# Editing a minibinder against surfactant protein B

The target, surfactant protein B from Strongyloidea (possibly one domain of it): MIDCCVVEVILNDVRGDFHYNFSHVTPNQLLAKLYYECDQNLAGPANEECHHIAKDNLMLIYTDLQAGKGAYFICQQLNLC

The starting binder, 92 residues long: QDAIPHIIPKYVKLLSSPNATPEEKKRLVRQFNVDVVRQARQEVQQRFQQRRRQQQQQEDYDEEQEELEREMNRAAKAALRQAKAVVEAVLA

Structure prediction before any mutation:
């Protein structure tokens, strides 16, 4: 399982790219951005894990981001911390 | 505590081992990413602590904390991209 501190980096990049406002973002737009950040920052097996986490937990991540939750909180909800 | 220039050769050696199974390589890549993110964050945090100790107290701690967090994330992202390039070269 990919580590909390690494997923935090991915989530913070996503949060910044959407200007910390997810009220206009769809789940599909979020998934596409998460995949892009995985692809840009992680190689091989780490990237594969990043994609699986994003896909399997999309709605939890989406709901938390829309509620204004930070990257560490989300990682805790994913049981990565 | 290892600086990032010391972390890279360590993991190049481990990932290049002919005895490493695919599962061991997966674990090593995960640990490599953790190590470089941790080190990048610690280096940024140490710089901010040194500046505060040498200067009088700053006027706006909330702006400083936001700047610290942004700088840590920027450094961690750069470190991950460096690690990505190394892994791709070694596992190609």
């Amino acid at each position: 399982m990919i580590d909390c501190c690494v997923v935090e980096v991915i989530l913070n990049d996503v949060r910044g790219d959407f200007h910390y406002n997810f009220s206009h973002v769809t789940p599909n737009q979020l998934l596409a951005k998460l995949y892009y950040e995985c692809d840009q920052n992680l190689a091989g097996p780490a990237n594969e894990e990043c994609h699986h986490i994003a896909k399997d937990n999309l709605m939890l991540i989406y709901t938390d981001l829309q509620a204004g939750k930070g990257a560490y909180f989300i990682c805790q909800q994913l049981n990565l911390c | 505590q290892d600086a990032i220039p010391h972390i890279i050769p360590k993991y190049v050696k481990l990932l290049s081992s002919p005895n490493a199974t695919p599962e061991e390589k997966k674990r090593l890549v995960r640990q490599f990413n953790v190590d470089v993110v941790r080190q990048a964050r610690q280096e940024v945090q140490q710089r901010f602590q040194q500046r505060r100790r040498q200067q009088q107290q700053q006027e706006d701690y909330d702006e400083e904390q936001e700047e610290l967090e942004r700088e840590m994330n920027r450094a961690a992202k750069a470190a991950l991209r460096q690690a990505k390039a190394v892994v791709e070269a070694v596992l190609a």

The site combined two stretches of the target. One ran from M1 to D13, with nonpolar C5, V6 and V9 on a helix. The other ran from D39 to E49, with L42 and A43 in a loop between helices. The binder faced them with its second and third helices.

All structures here were computed models, and all outcomes were predictions drawn from them rather than measurements. Each variant was compared with the parent sequence, meaning the best design up to that point.

## N73→D/K84→R

In silico, N73→D/K84→R sharply lowered affinity. Binder N73 had hydrogen-bonded to target N12, while binder K84 lay along target Q40 to A43. The variant could not be placed reliably. Aspartate may have been repelled by nearby target D13, or arginine's broader tip may have fitted poorly.

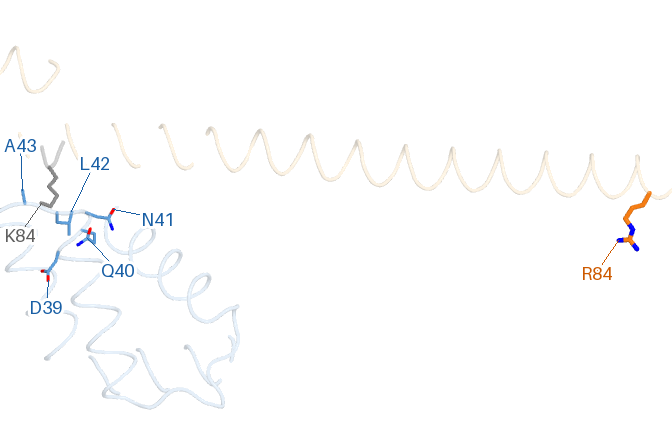
K84→R overlaid on the parent's pose near target D39 to A43, with the old side chain gray, the new one orange and target residues blue. Here and below, any dashes link polar atoms that lie close in one sampled model; the discussion ignores those that don't recur across predictions.

## R41→L/K84→T

Of the parent sequence and the R41→L/K84→T variant, the parent was by far the better predicted binder. Leucine could not preserve the salt bridge from binder R41 to target E8, and threonine lacked lysine's reach along the target loop. Either loss could have mattered, but no dependable model of the complex emerged.

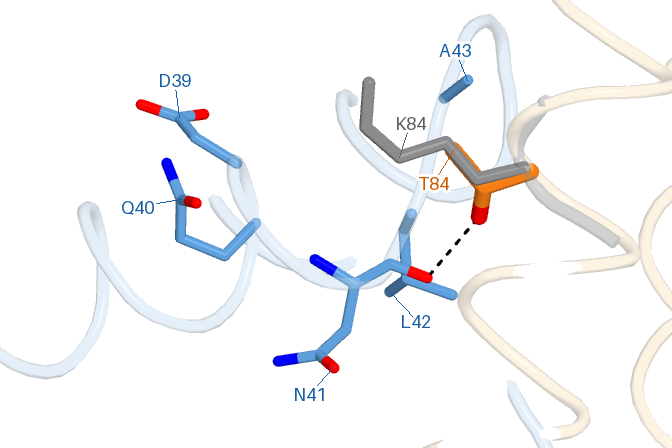
K84→T beside target D39 to A43.

## N33→I/L80→N

N33→I/L80→N was predicted to strongly disfavor complex formation. Binder N33 had only grazed the target, whereas L80 nestled against target V6, V9 and L42. Although the new geometry was uncertain, a polar amide would plausibly be costly to bury in that hydrophobic patch.

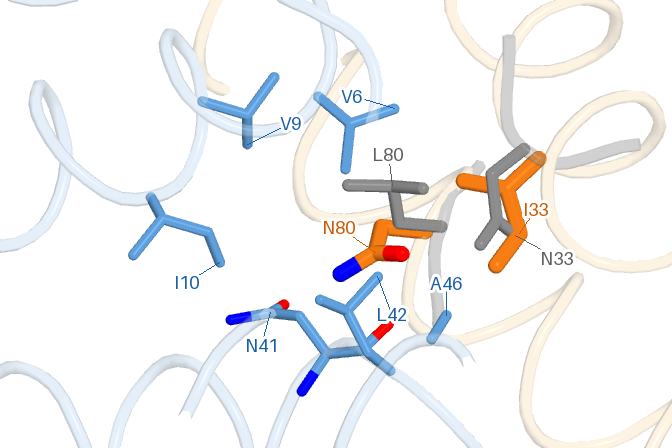
L80→N and N33→I overlaid on the parent's pose, near target V6, V9, L42 and A46.

## V37→M/K84→F

With V37→M/K84→F, modeled binding worsened. Binder V37 had rested on target C5 and V9. Longer methionine may have crowded them, while phenylalanine removed the charge and flexibility of binder K84. The variant's placement was too uncertain to distinguish these explanations.

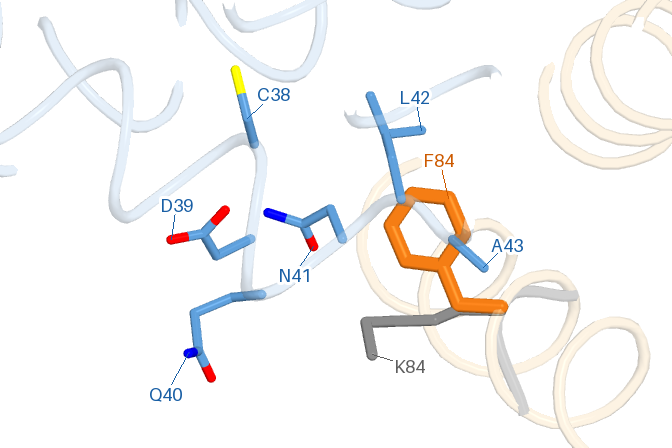
K84→F overlaid on the parent's pose, beside target C38 to A43.

## R30→K/R81→N

In the calculations, R30→K/R81→N reduced affinity. Binder R30 had touched target M1 and paired with target E49, and binder R81 had hydrogen-bonded to target N41. Both replacements were polar but shorter, so lost reach was a possible cause, with no trustworthy structure to confirm it.

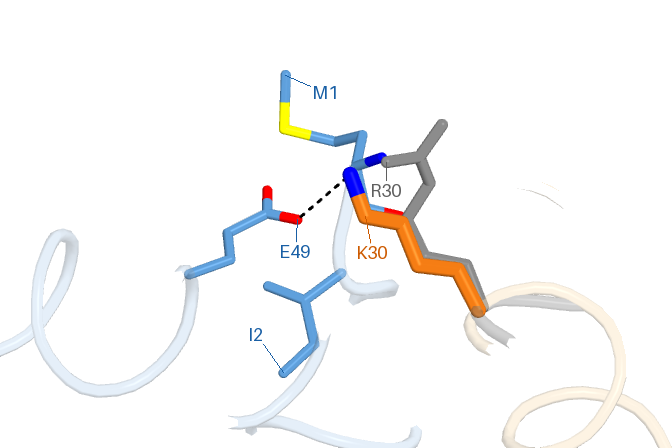
R30→K near target M1, I2 and E49.

## V37→A/K84→W

The parent sequence was expected to bind much better than the V37→A/K84→W variant, whose orientation remained unresolved. Alanine offered less surface to target C5 and V9, and rigid tryptophan may have been too bulky for lysine's place along the target loop.

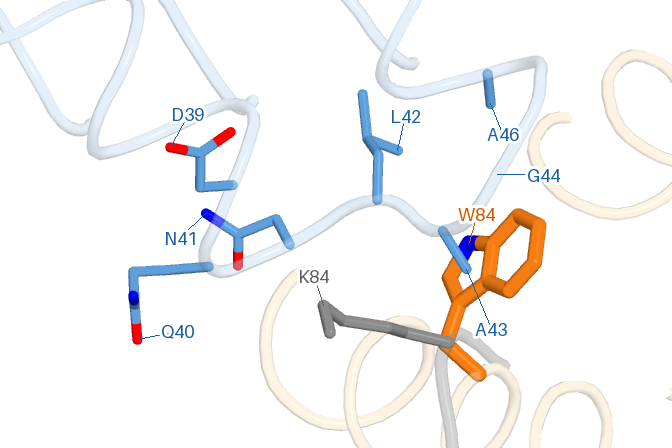
K84→W overlaid on the parent's pose, near target D39 to G44 and A46.

## K26→N/E88→Y

K26→N/E88→Y likely disfavored complex formation, by a large computed margin. Binder K26 had leaned on target P45 and formed a salt bridge with target E49, while binder E88 only brushed target A43. Losing the bridge or adding a bulky ring might have been responsible, but no clear binding arrangement was found.

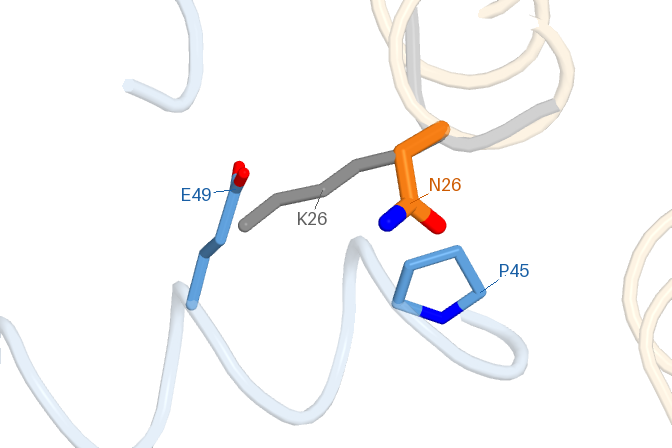
K26→N overlaid on the parent's pose, beside target P45 and E49.

## K26→F/K84→V

For K26→F/K84→V, the predicted consequence was much weaker binding. Two interface lysines became hydrophobic, and the binder found no convincing placement. Removing positive charge opposite an acidic target may have hurt, as may valine's short reach toward target Q40 to A43.

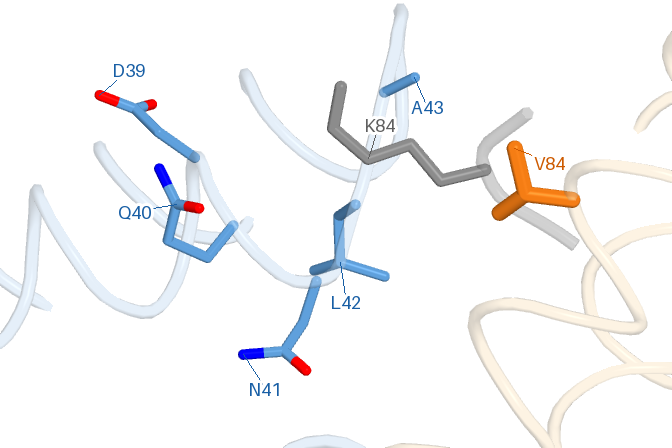
K84→V beside target D39 to A43.

## A3→P/E59→L

In silico, A3→P/E59→L greatly raised affinity, and the variant became the parent sequence. Neither binder position 3, in the first helix, nor 59, in a loop, touched the target consistently before or after, so their contacts did not explain the gain. An effect on the binder's own fold or net charge was possible.

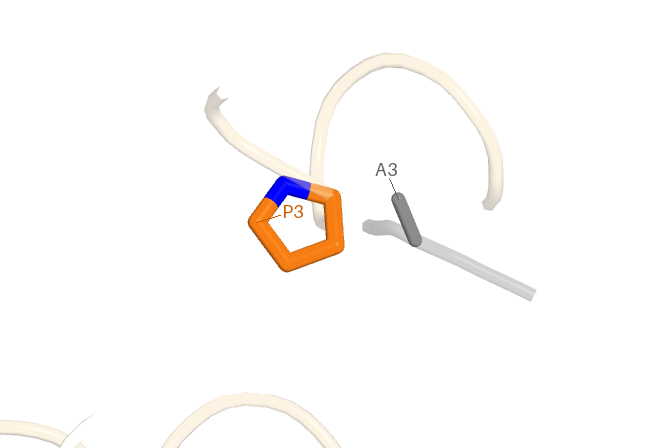
A3→P, with no target residue close enough to draw.

## K26→E/R41→Q

Between the parent sequence and the K26→E/R41→Q variant, neither was clearly the better predicted binder, and the edits were not kept. In this parent, binder K26 no longer paired with target E49, and glutamate preserved its contact with target P45. Binder Q41 gave up the salt bridge to target E8, suggesting that this bridge was dispensable.

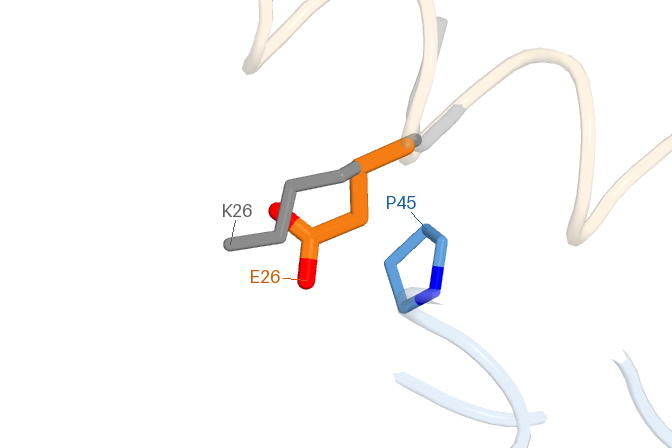
K26→E beside target P45.

## V37→M/L80→F

Modeling indicated that V37→M/L80→F heavily disfavored complex formation. Binder V37 had covered target C5 and V9, and binder L80 had met target V6, V9, N41 and L42. Both edits kept hydrophobic character but added bulk. Crowding was a reasonable inference, though the variant's fit could not be established.

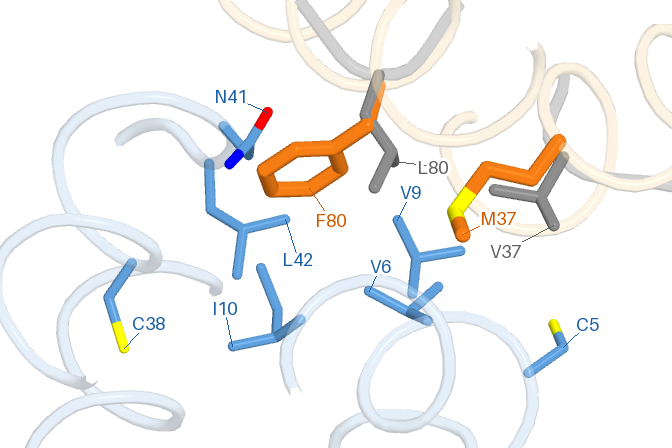
L80→F and V37→M overlaid on the parent's pose, near target C5, V6, V9 and L42.

## R30→F/R38→K

With R30→F/R38→K, predicted binding improved, and both edits were carried forward. Binder R30 had hydrogen-bonded to the backbone of target M1 and formed a salt bridge with target E49. Phenylalanine exchanged these bonds for broader packing across target M1, I2, P45, A46 and E49, a largely nonpolar surface suited to a ring.

Binder K38 also reached target C5, where arginine had made no lasting contact, and binder K84 gained a hydrogen bond to the backbone of target D39. Neither edit was tested alone, so the credit belonged to the pair.

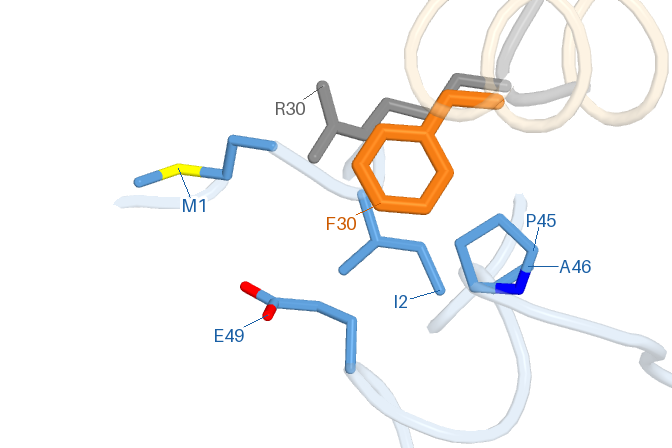
R30→F among target M1, I2, P45, A46 and E49.

## R41→F/V90→A

Computed affinity was essentially unaltered by R41→F/V90→A, so the parent sequence stayed. Binder R41 had no persistent contact in this parent, and position 90 had none with either residue. Binder F41, N73 and A76 all gained contact with target V9, but binder F30 lost target I2 and binder E88 lost target A43. The gains and losses may have canceled.

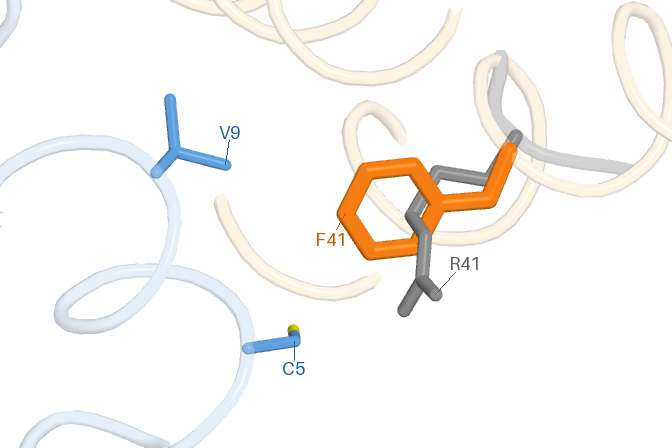
R41→F near target C5 and V9.

## A76→Y/K84→S

Of the parent sequence and the A76→Y/K84→S variant, the parent bound better in the models. Binder Y76 settled against target V9, which alanine had scarcely reached. Binder S84 hydrogen-bonded to the backbone of target N41 and A43, but lost lysine's bond to target D39 and its packing on target Q40 and N41. Binder K38 also left target C5. The new contacts apparently did not repay those lost.

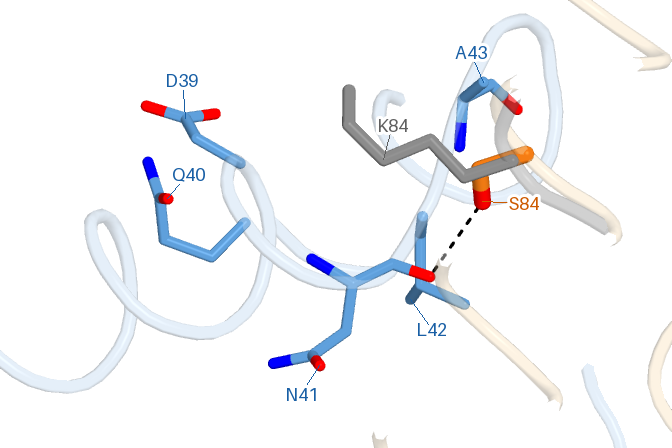
K84→S beside target D39 to A43.

## K38→Y/K77→Y

K38→Y/K77→Y was expected to make complex formation far less favorable. Binder Y38 lost touch with target C5. Binder Y77 lay against target V9, D13 and N41, but could not replace lysine's salt bridge to D13, and binder L80 parted from target L42. Covering an acidic group while removing its charge partner may have been costly.

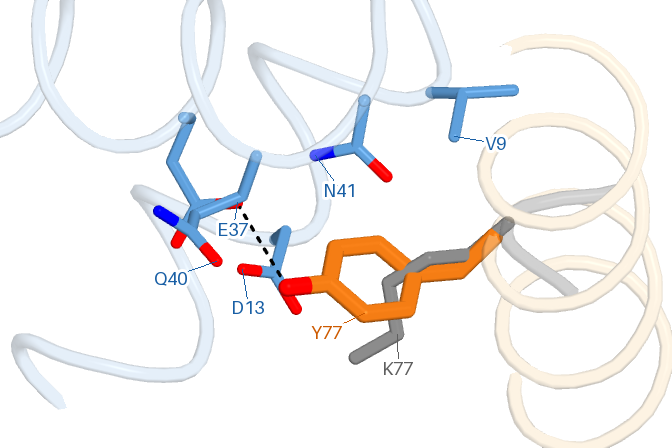
K77→Y near target V9, D13 and N41.

## R81→L/E88→Y

For R81→L/E88→Y, the computed result was weaker binding. Binder L81 could not hydrogen-bond to target N41 as arginine had, and only skimmed it. Binder Y88 kept glutamate's contact with target A43, and binder K84 gained a bond to the backbone of target Q40. The loss at target N41 was a plausible cause, although tyrosine 88 had also appeared in an earlier unfavorable pair.

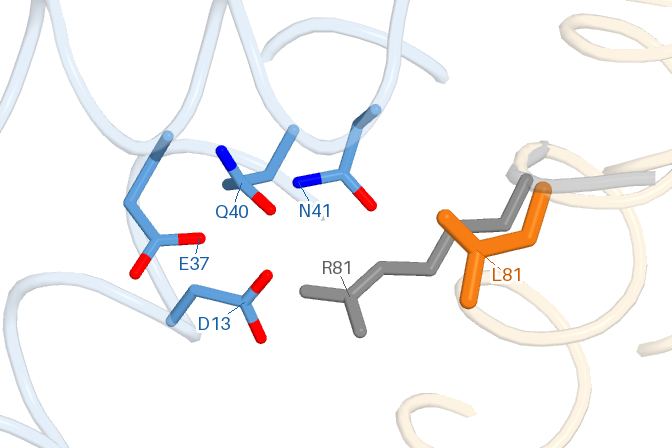
R81→L near target D13, E37, Q40 and N41.

## V34→N/L91→V

In silico, V34→N/L91→V lowered affinity. Binder V34 had sat against target D3 and C5; asparagine hydrogen-bonded to D3 but left C5. Binder V91 lost leucine's faint contact with target P45, and binder L80 and R81 stopped packing against target N41. The added polar bond seemingly could not offset the looser fit.

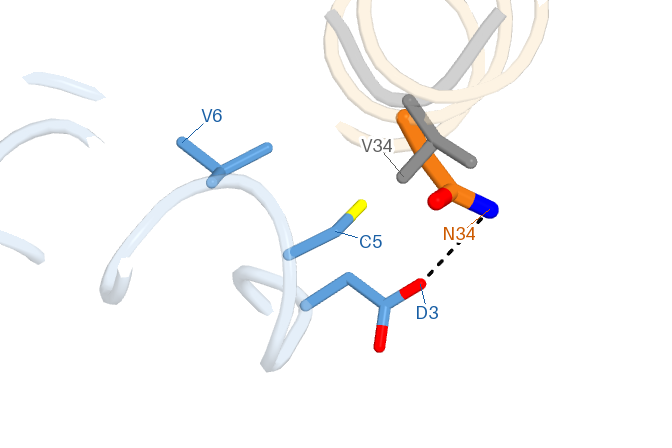
V34→N near target D3, C5 and V6.

## The final design and what the target wants

The best design carried A3→P/R30→F/R38→K/E59→L and was predicted to bind far better than the start: QDPIPHIIPKYVKLLSSPNATPEEKKRLVFQFNVDVVKQARQEVQQRFQQRRRQQQQQLDYDEEQEELEREMNRAAKAALRQAKAVVEAVLA

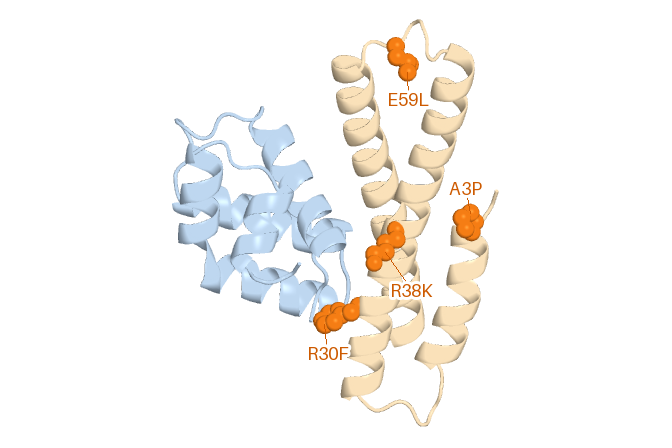
The final complex, with the target pale blue, the binder pale orange and side chains that differ from the start as orange spheres.

The predictions favored a compact hydrophobic center, with binder V34, V37 and L80 covering target C5, V6, V9 and L42. Beside it, they favored aromatic binder F30 against target M1, I2 and P45, together with binder K38 on target C5. Away from the interface, binder P3 and L59 helped as a pair, for reasons the contacts left open.

Around the center, the preferred designs kept polar partners: binder N73 for target N12, positive K77 for target D13, R81 for target N41, and long, flexible K84 along target D39 to A43. Binder positions 26 and 41 tolerated some changes in the later parents.

Because edits always came in pairs, these preferences remained inferences. Within that limit, the predictions argued against enlarging or shrinking the central side chains, making them polar, exchanging binder K77 or R81 for uncharged residues, or replacing binder K84.